# Shaping a minibinder against a Streptomyces lectin domain

The target is a ricin-type beta-trefoil lectin domain protein from Streptomyces, and the sequence shown may be just one domain of it.

Target sequence: MKLFNKTTSTIATGAMALALGFTAFGPTQPASASWPLIWHLKSATTGKCLQWNGVGKNVTFANCQKKYSQYWAAEGTKVASLANQLGGWCLSAPTRSEKAPLGTTCDKATVITMNDKRLNHTTYMSAPGKYFKTVSGKPLCGKRTSNTKYMQWKLTP

The starting minibinder, 63 residues long: MIEDFELELLKPAIRWARKNGSHKAGITVEDLKAQADFFGNSISSEEAAELIARLDEMVEEDE

Modelled complex:
Amino acid sequence: MKLFNKTTSTIATGAMALALGFTAFGPTQPASASWPLIWHLKSATTGKCLQWNGVGKNVTFANCQKKYSQYWAAEGTKVASLANQLGGWCLSAPTRSEKAPLGTTCDKATVITMNDKRLNHTTYMSAPGKYFKTVSGKPLCGKRTSNTKYMQWKLTP
Amino acid sequence: MIEDFELELLKPAIRWARKNGSHKAGITVEDLKAQADFFGNSISSEEAAELIARLDEMVEEDE
Repeated sequence: MKLFNKTTSTIATGAMALALGFTAFGPTQPASASWPLIWHLKSATTGKCLQWNGVGKNVTFANCQKKYSQYWAAEGTKVASLANQLGGWCLSAPTRSEKAPLGTTCDKATVITMNDKRLNHTTYMSAPGKYFKTVSGKPLCGKRTSNTKYMQWKLTP
Repeated sequence: MIEDFELELLKPAIRWARKNGSHKAGITVEDLKAQADFFGNSISSEEAAELIARLDEMVEEDE
């Protein structure tokens, strides 16, 4: 039996580099990672982040914060929420058009397509027959908007 | 230096990678550094290697 006594996380190797160098490197992303990166899903028009609120609940906008319910990662063809640290909770489009996105279990979630999965790049998110969009400051899934900026998202820190 | 909360964010990602089979080669120093850099908290290769060893141990315990 091993006593798992903590406080070994205080190793400071002293070589610190601030990450501001990232801002200029949009097209020169790191090599493909062997596991999914974790990101916020930010609306291009509101600057707010998508937040998981529970299975069967609307996914909403909130001010971007470092909390599990606002972090997501790709899981195959679906987008999973870090609110479940063991996996299995996913972002989904609703069955009816012009309704809010939902939290679901991943087995019931819609496939979600992003046309650009590079970090900090503009992307469009869709599910079969529906586009993720911002309408009156709220996230919805439904028909395309004529001004495409309301369908634009970014995968951010 | 990566903050404790940011380390806690990495644990679910590791557990996912194991369960989904996307980590056959394991987590690399480069993967962990990329996530830390993205969060704005660069870590050294030595720090990353130490964290990977700890995370691999945690992954075995969860099994």

The site on the target takes in a loop and strand from W35 to W39, a stretch from K66 to G76, residues between A80 and G88, and a patch around L119 and P157. Every structure and every effect on binding described here comes from computation, not measurement. Each mutant is made from the running best, which at first is the starting design.

## The binder's second helix and its loops

How would M1I/Q35L change the interaction with the target? It is predicted to weaken it. The binder's first residue becomes branched, and a polar amide in its second helix becomes a hydrocarbon. Neither this mutant nor the starting design can be placed reliably on the target, so no contacts explain the result.

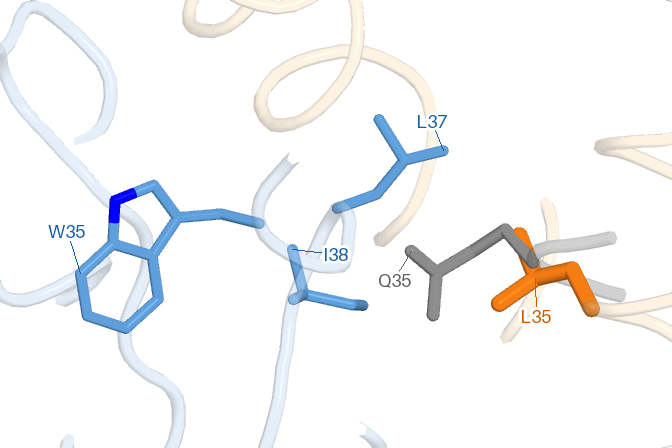
Binder mutation Q35L, with the old side chain in gray, the new one in orange, and target W35, L37 and I38 in blue. Each close-up shows one of several predicted models, with close polar atoms joined by dashes; the description keeps to bonds found in a majority of the models.

Would D31A/G40I/S42V make the binder better? Probably not; it looks worse in the prediction. The second helix loses an acid, and two small loop residues become branched and hydrophobic. The binding geometry remains uncertain, so we learn only that this extra hydrophobic surface does not help. We keep the starting design.

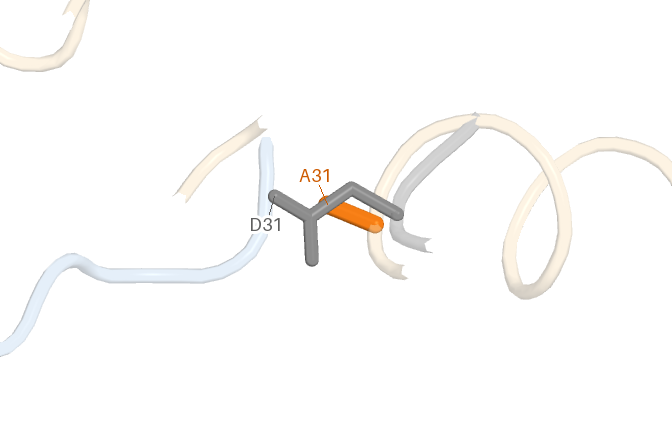
Binder mutation D31A, with the old binder laid onto the new pose and no target residue near enough to draw.

## Binder position 16 and the aromatic pair at 38 and 39

Relative to the running best, would E8N/W16M be expected to raise or lower binding? Raise it, most likely. The binder now takes up a well-defined position. In its first helix, N8 hydrogen-bonds to target Y68 and rests against it, while M16 lies against target E75, A80 and G87. A flexible methionine may fit where a rigid tryptophan cannot, but either mutation could be responsible. Both are carried forward.

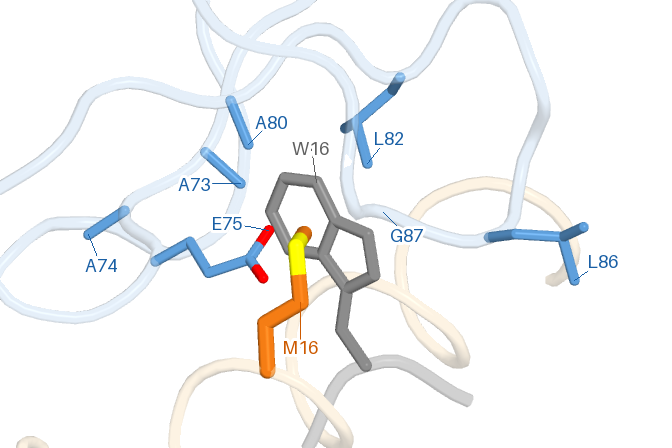
Binder mutation W16M among target E75, A80, L82, L86 and G87.

Suppose someone claims that M16R/F38W binds better than the running best. Do you agree? You should disagree; it is predicted to bind far worse. Binder M16 had been lying against target E75, A80 and G87, and binder F38 against target P157, but the mutant has no dependable placement. Arginine looks like a partner for E75, yet its charge may be costly to bury, or tryptophan may be too large at position 38.

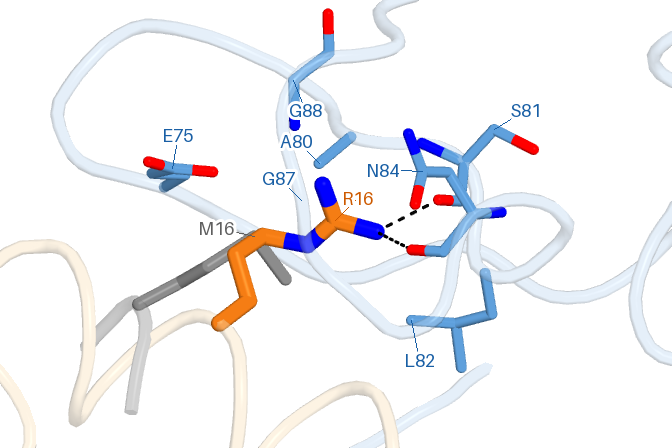
Binder mutation M16R with target E75, A80, L82 and G87.

What would R15I/F38R do to the interaction? It would be expected to weaken it. In the running best, binder R15 only grazes target L86, while binder F38 meets target P157. With both replaced, the arrangement of the complex becomes uncertain. A charged side chain plausibly suits proline's nonpolar ring less well than phenylalanine does, although R15I may share the blame.

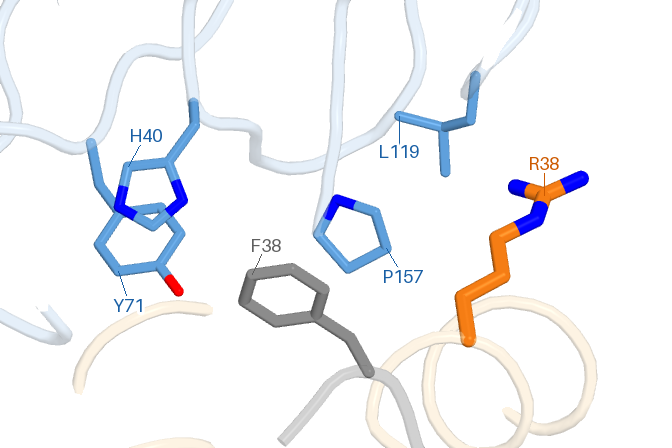
Binder mutation F38R with target H40, Y71, L119 and P157.

Would H23F/F39D improve the binder? Probably not; its computed binding is far worse. Binder H23 had a hydrogen bond to the backbone of target W35, which a phenylalanine side chain cannot make. Binder F39 covered target I38 and Y71, a hydrophobic surface ill suited to aspartate. Either loss could explain why the mutant no longer settles convincingly on the target.

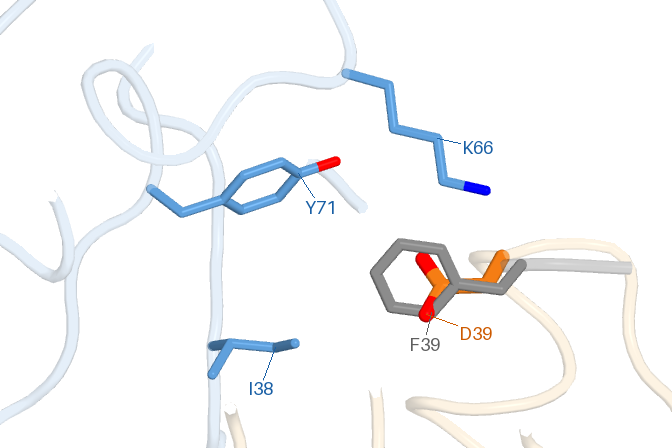
Binder mutation F39D, laid onto the earlier design's pose, with target I38, K66 and Y71.

Should we expect N20R/F39W to raise or lower binding relative to the running best? Raise it, most likely. Binder R20 stays against target E75 but gives up the asparagine's contact with G76. Binder W39 keeps target I38 and exchanges Y71 for P157. Elsewhere, binder A13 reaches target I38, and binder L10 leaves target L37. The larger ring may span this hydrophobic patch better, though its effect is not isolated. We carry both mutations forward.

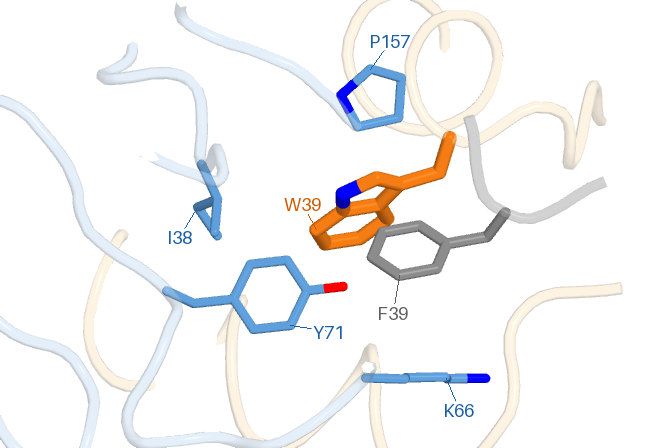
Binder mutation F39W with target I38, K66, Y71 and P157.

## Along the binder's first helix

Here is a claim: P12G/I27P is a better binder than the running best. Agree or disagree? Agree; it is modelled to bind better. Binder P12 sat against target L82, Q85 and L86, which glycine only brushes, and binder R15 now settles onto L86. In the binder's loop, P27 meets target W35 as isoleucine did. Removing a proline may relax the helix, and adding one may stiffen the loop, but the contacts cannot tell us which matters. Both stay.

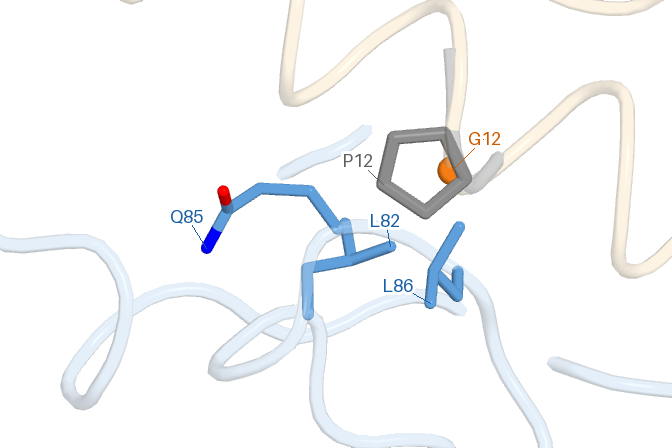
Binder mutation P12G, with the old binder laid onto the new pose, beside target L82, Q85 and L86.

How would F5L/A17E/D31E change the interaction? It is predicted to strengthen it. Binder L5 touches target K66, K67, Y68 and Y71, just as phenylalanine did. Binder E17 reaches target W35 and P36, where alanine had no lasting contact. Binder E31 keeps target W35, adds S32, and hydrogen-bonds to S34 and the W35 backbone.

The whole binder also shifts. Its E3 forms a salt bridge with target K66, its R15 hydrogen-bonds to the backbone of target Q85, and its M16 leaves target A80 while gaining a backbone-to-backbone hydrogen bond with L86. The benefit may lie in this reseating, and all three mutations go forward together.

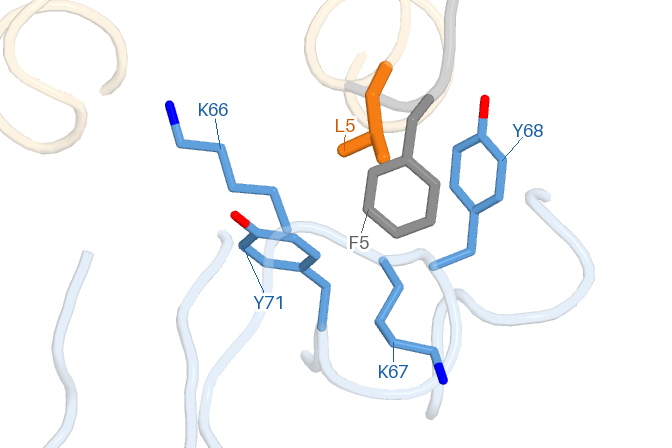
Binder mutation F5L with target K66, K67, Y68 and Y71.

## The patches around target P157 and Y68

Would F38I/E63Q make the binder better? Probably not; the prediction is far worse. By now binder F38 nestles among target W39, L119, T156 and P157. Isoleucine keeps L119 and P157 and picks up L37, but loses the target's W39 and T156. Binder A13 gains target W35, while binder K19 and Q35 lose target L86 and L37, respectively. Binder position 63 makes no sustained contact in either form, so the missing ring is the likelier cause.

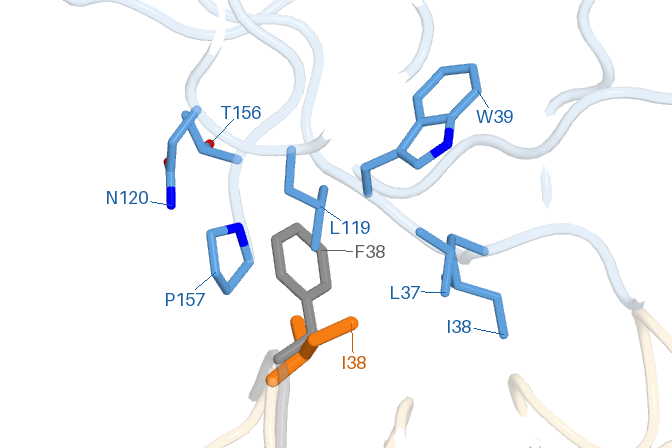
Binder mutation F38I with target L37, W39, L119, T156 and P157.

Against the running best, would N8D/F38I/N41V be expected to raise or lower binding? Lower it, most likely, and by a lot. Binder D8 preserves the hydrogen bond to target Y68 and adds contact with Q85, while binder position 41 has no steady partner before or after. The isoleucine again misses target W39 and T156, and the salt bridge from binder E3 to target K66 disappears. Two large setbacks sharing F38I suggest that this pocket needs phenylalanine's reach and flat face.

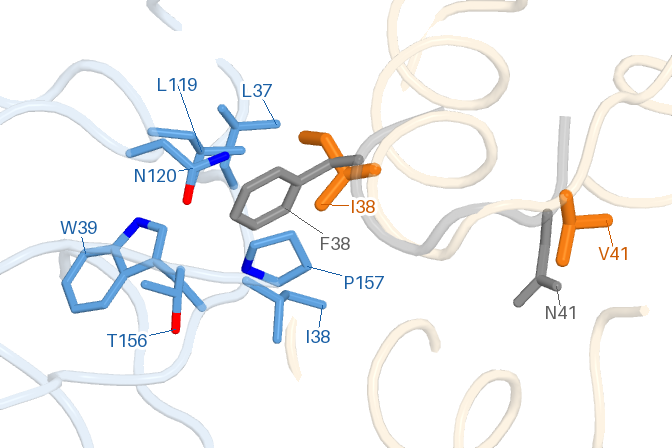
Binder mutations F38I and N41V with target L37, W39, L119, T156 and P157.

Would you agree that E6P/L9M binds better than the running best? You should not; its predicted binding is far worse. Binder E6 had formed a salt bridge with target K66, and binder L9 had fitted among target I38, Y68, Y71 and L82. The mutant cannot be positioned with any certainty. Proline removes the charge and may distort the helix, while methionine may fill leucine's place less snugly.

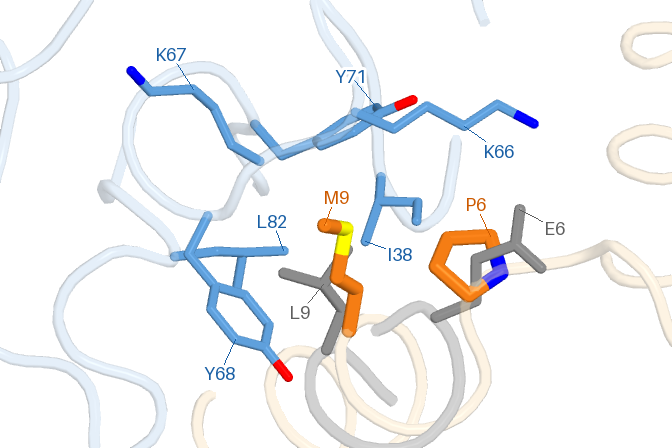
Binder mutations E6P and L9M with target I38, K66, Y68, Y71 and L82.

## The rim around target W35

How would E31D alone change the interaction? It likely wouldn't, as computed binding stays about the same. The shorter acid still touches target W35, but loses S32 and the hydrogen bonds to S34 and the W35 backbone. Binder K24 gains contact with target S34. Those hydrogen bonds seem to be worth little overall, perhaps because water competes for them. The running best keeps E31.

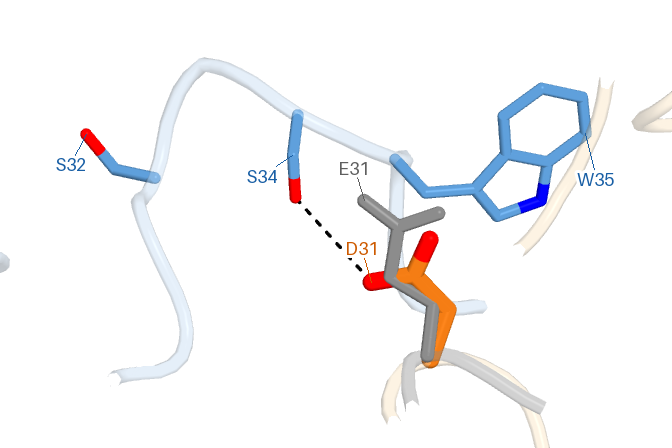
Binder mutation E31D with target S32, S34 and W35.

Would E31N make the binder better? Probably, yes, according to the prediction. Like aspartate, asparagine retains only the contact with target W35, so the contacts do not explain the gain. Since the two are nearly the same size, we can infer that a neutral polar group suits this spot better than a negative one. N31 is carried forward.

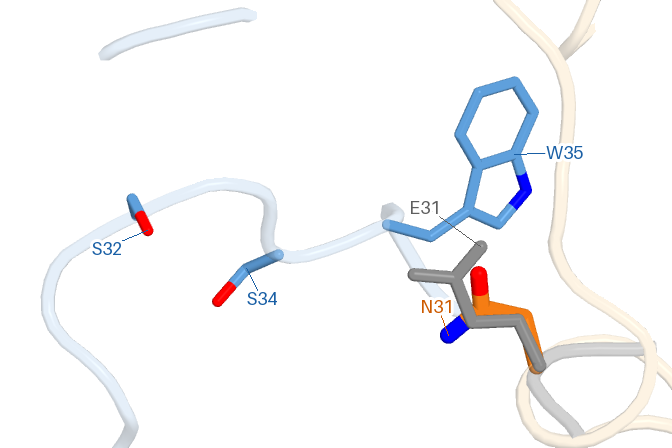
Binder mutation E31N with target S32, S34 and W35.

Would you expect A13V/N31E to raise or lower binding relative to the running best? Neither; predicted binding is about unchanged. Binder A13 only skims target W35, I38 and L82, whereas valine presses against them and P36. Binder position 31 stays on target W35. Binder M16 and K24 gain target L86 and W35, respectively, while binder R20 loses target E75. Because N31E undoes a favorable mutation, valine may be compensating, but it is not tested alone. Neither mutation is kept.

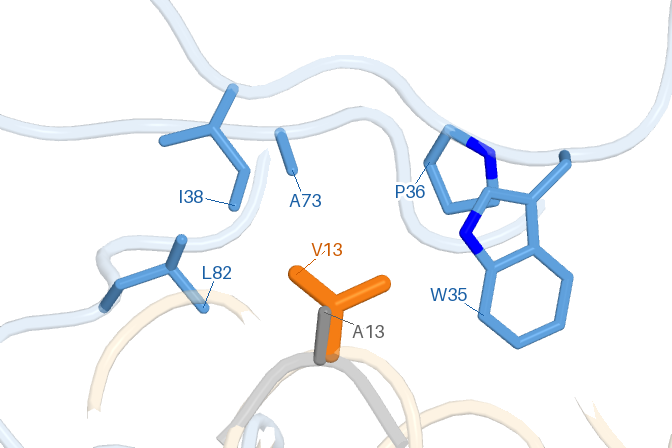
Binder mutation A13V with target W35, P36, I38, A73 and L82.

Consider the claim that I14L/N31E outdoes the running best. Agree or disagree? Disagree; it is modelled to bind far worse. Binder I14 and N31 both lean on target W35, and neither replacement holds a steady contact with the target. Binder E3 also loses its salt bridge to target K66, and binder M16 leaves target P36. Glutamate at 31 reached W35 when position 14 was isoleucine, so leucine's different branching probably contributes to the damage.

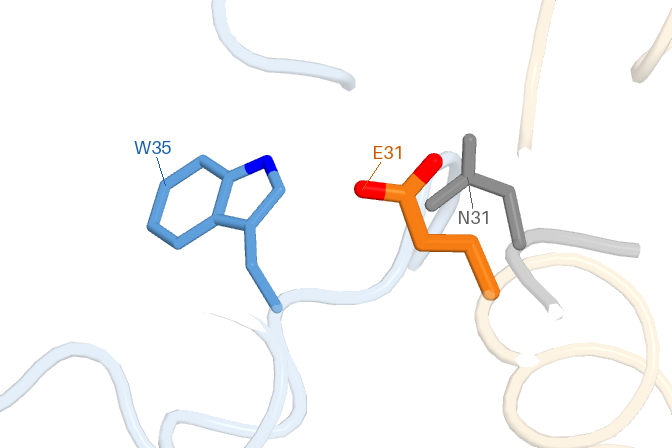
Binder mutation N31E with target W35.

## The interface as a whole

The overall best is the design that emerged from E31N. It differs from the start by F5L/E8N/P12G/W16M/A17E/N20R/I27P/D31N/F39W and is predicted to bind far better, with a confidently modelled interface.

Final sequence: MIEDLELNLLKGAIRMERKRGSHKAGPTVENLKAQADFWGNSISSEEAAELIARLDEMVEEDE

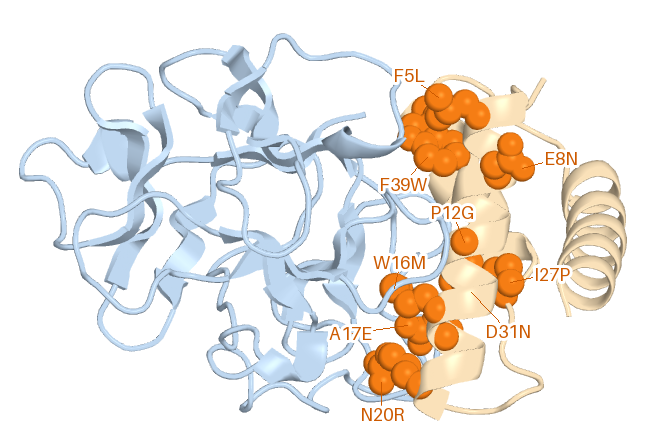
The whole final complex, with the target in pale blue, the binder in pale orange, and side chains that differ from the start as orange spheres.

What, then, does this target want from a binder? Along the first helix, the predictions favor leucines at 5 and 9 against target Y68 and Y71, a hydrogen-bonding asparagine at 8 for Y68, and a flexible methionine at 16 beside target P36, E75 and G87. Acids at binder positions 3 and 6 pair with target K66, and arginines at 15 and 20 meet target L86 and E75, respectively.

In the second helix, they favor phenylalanine at 38 among target W39, L119, T156 and P157, and tryptophan at 39 across target I38 and P157, with binder Q35 hydrogen-bonding to the I38 backbone. Target W35 is best surrounded by binder I14, E17, P27 and a neutral amide at 31.

The predictions argue against replacing binder F38, putting a charge at 16 or 39, combining proline at 6 with methionine at 9, or swapping I14 for leucine. Only the preference at position 31 rests on single mutations, so the others remain inferences from contacts and from mutations made together.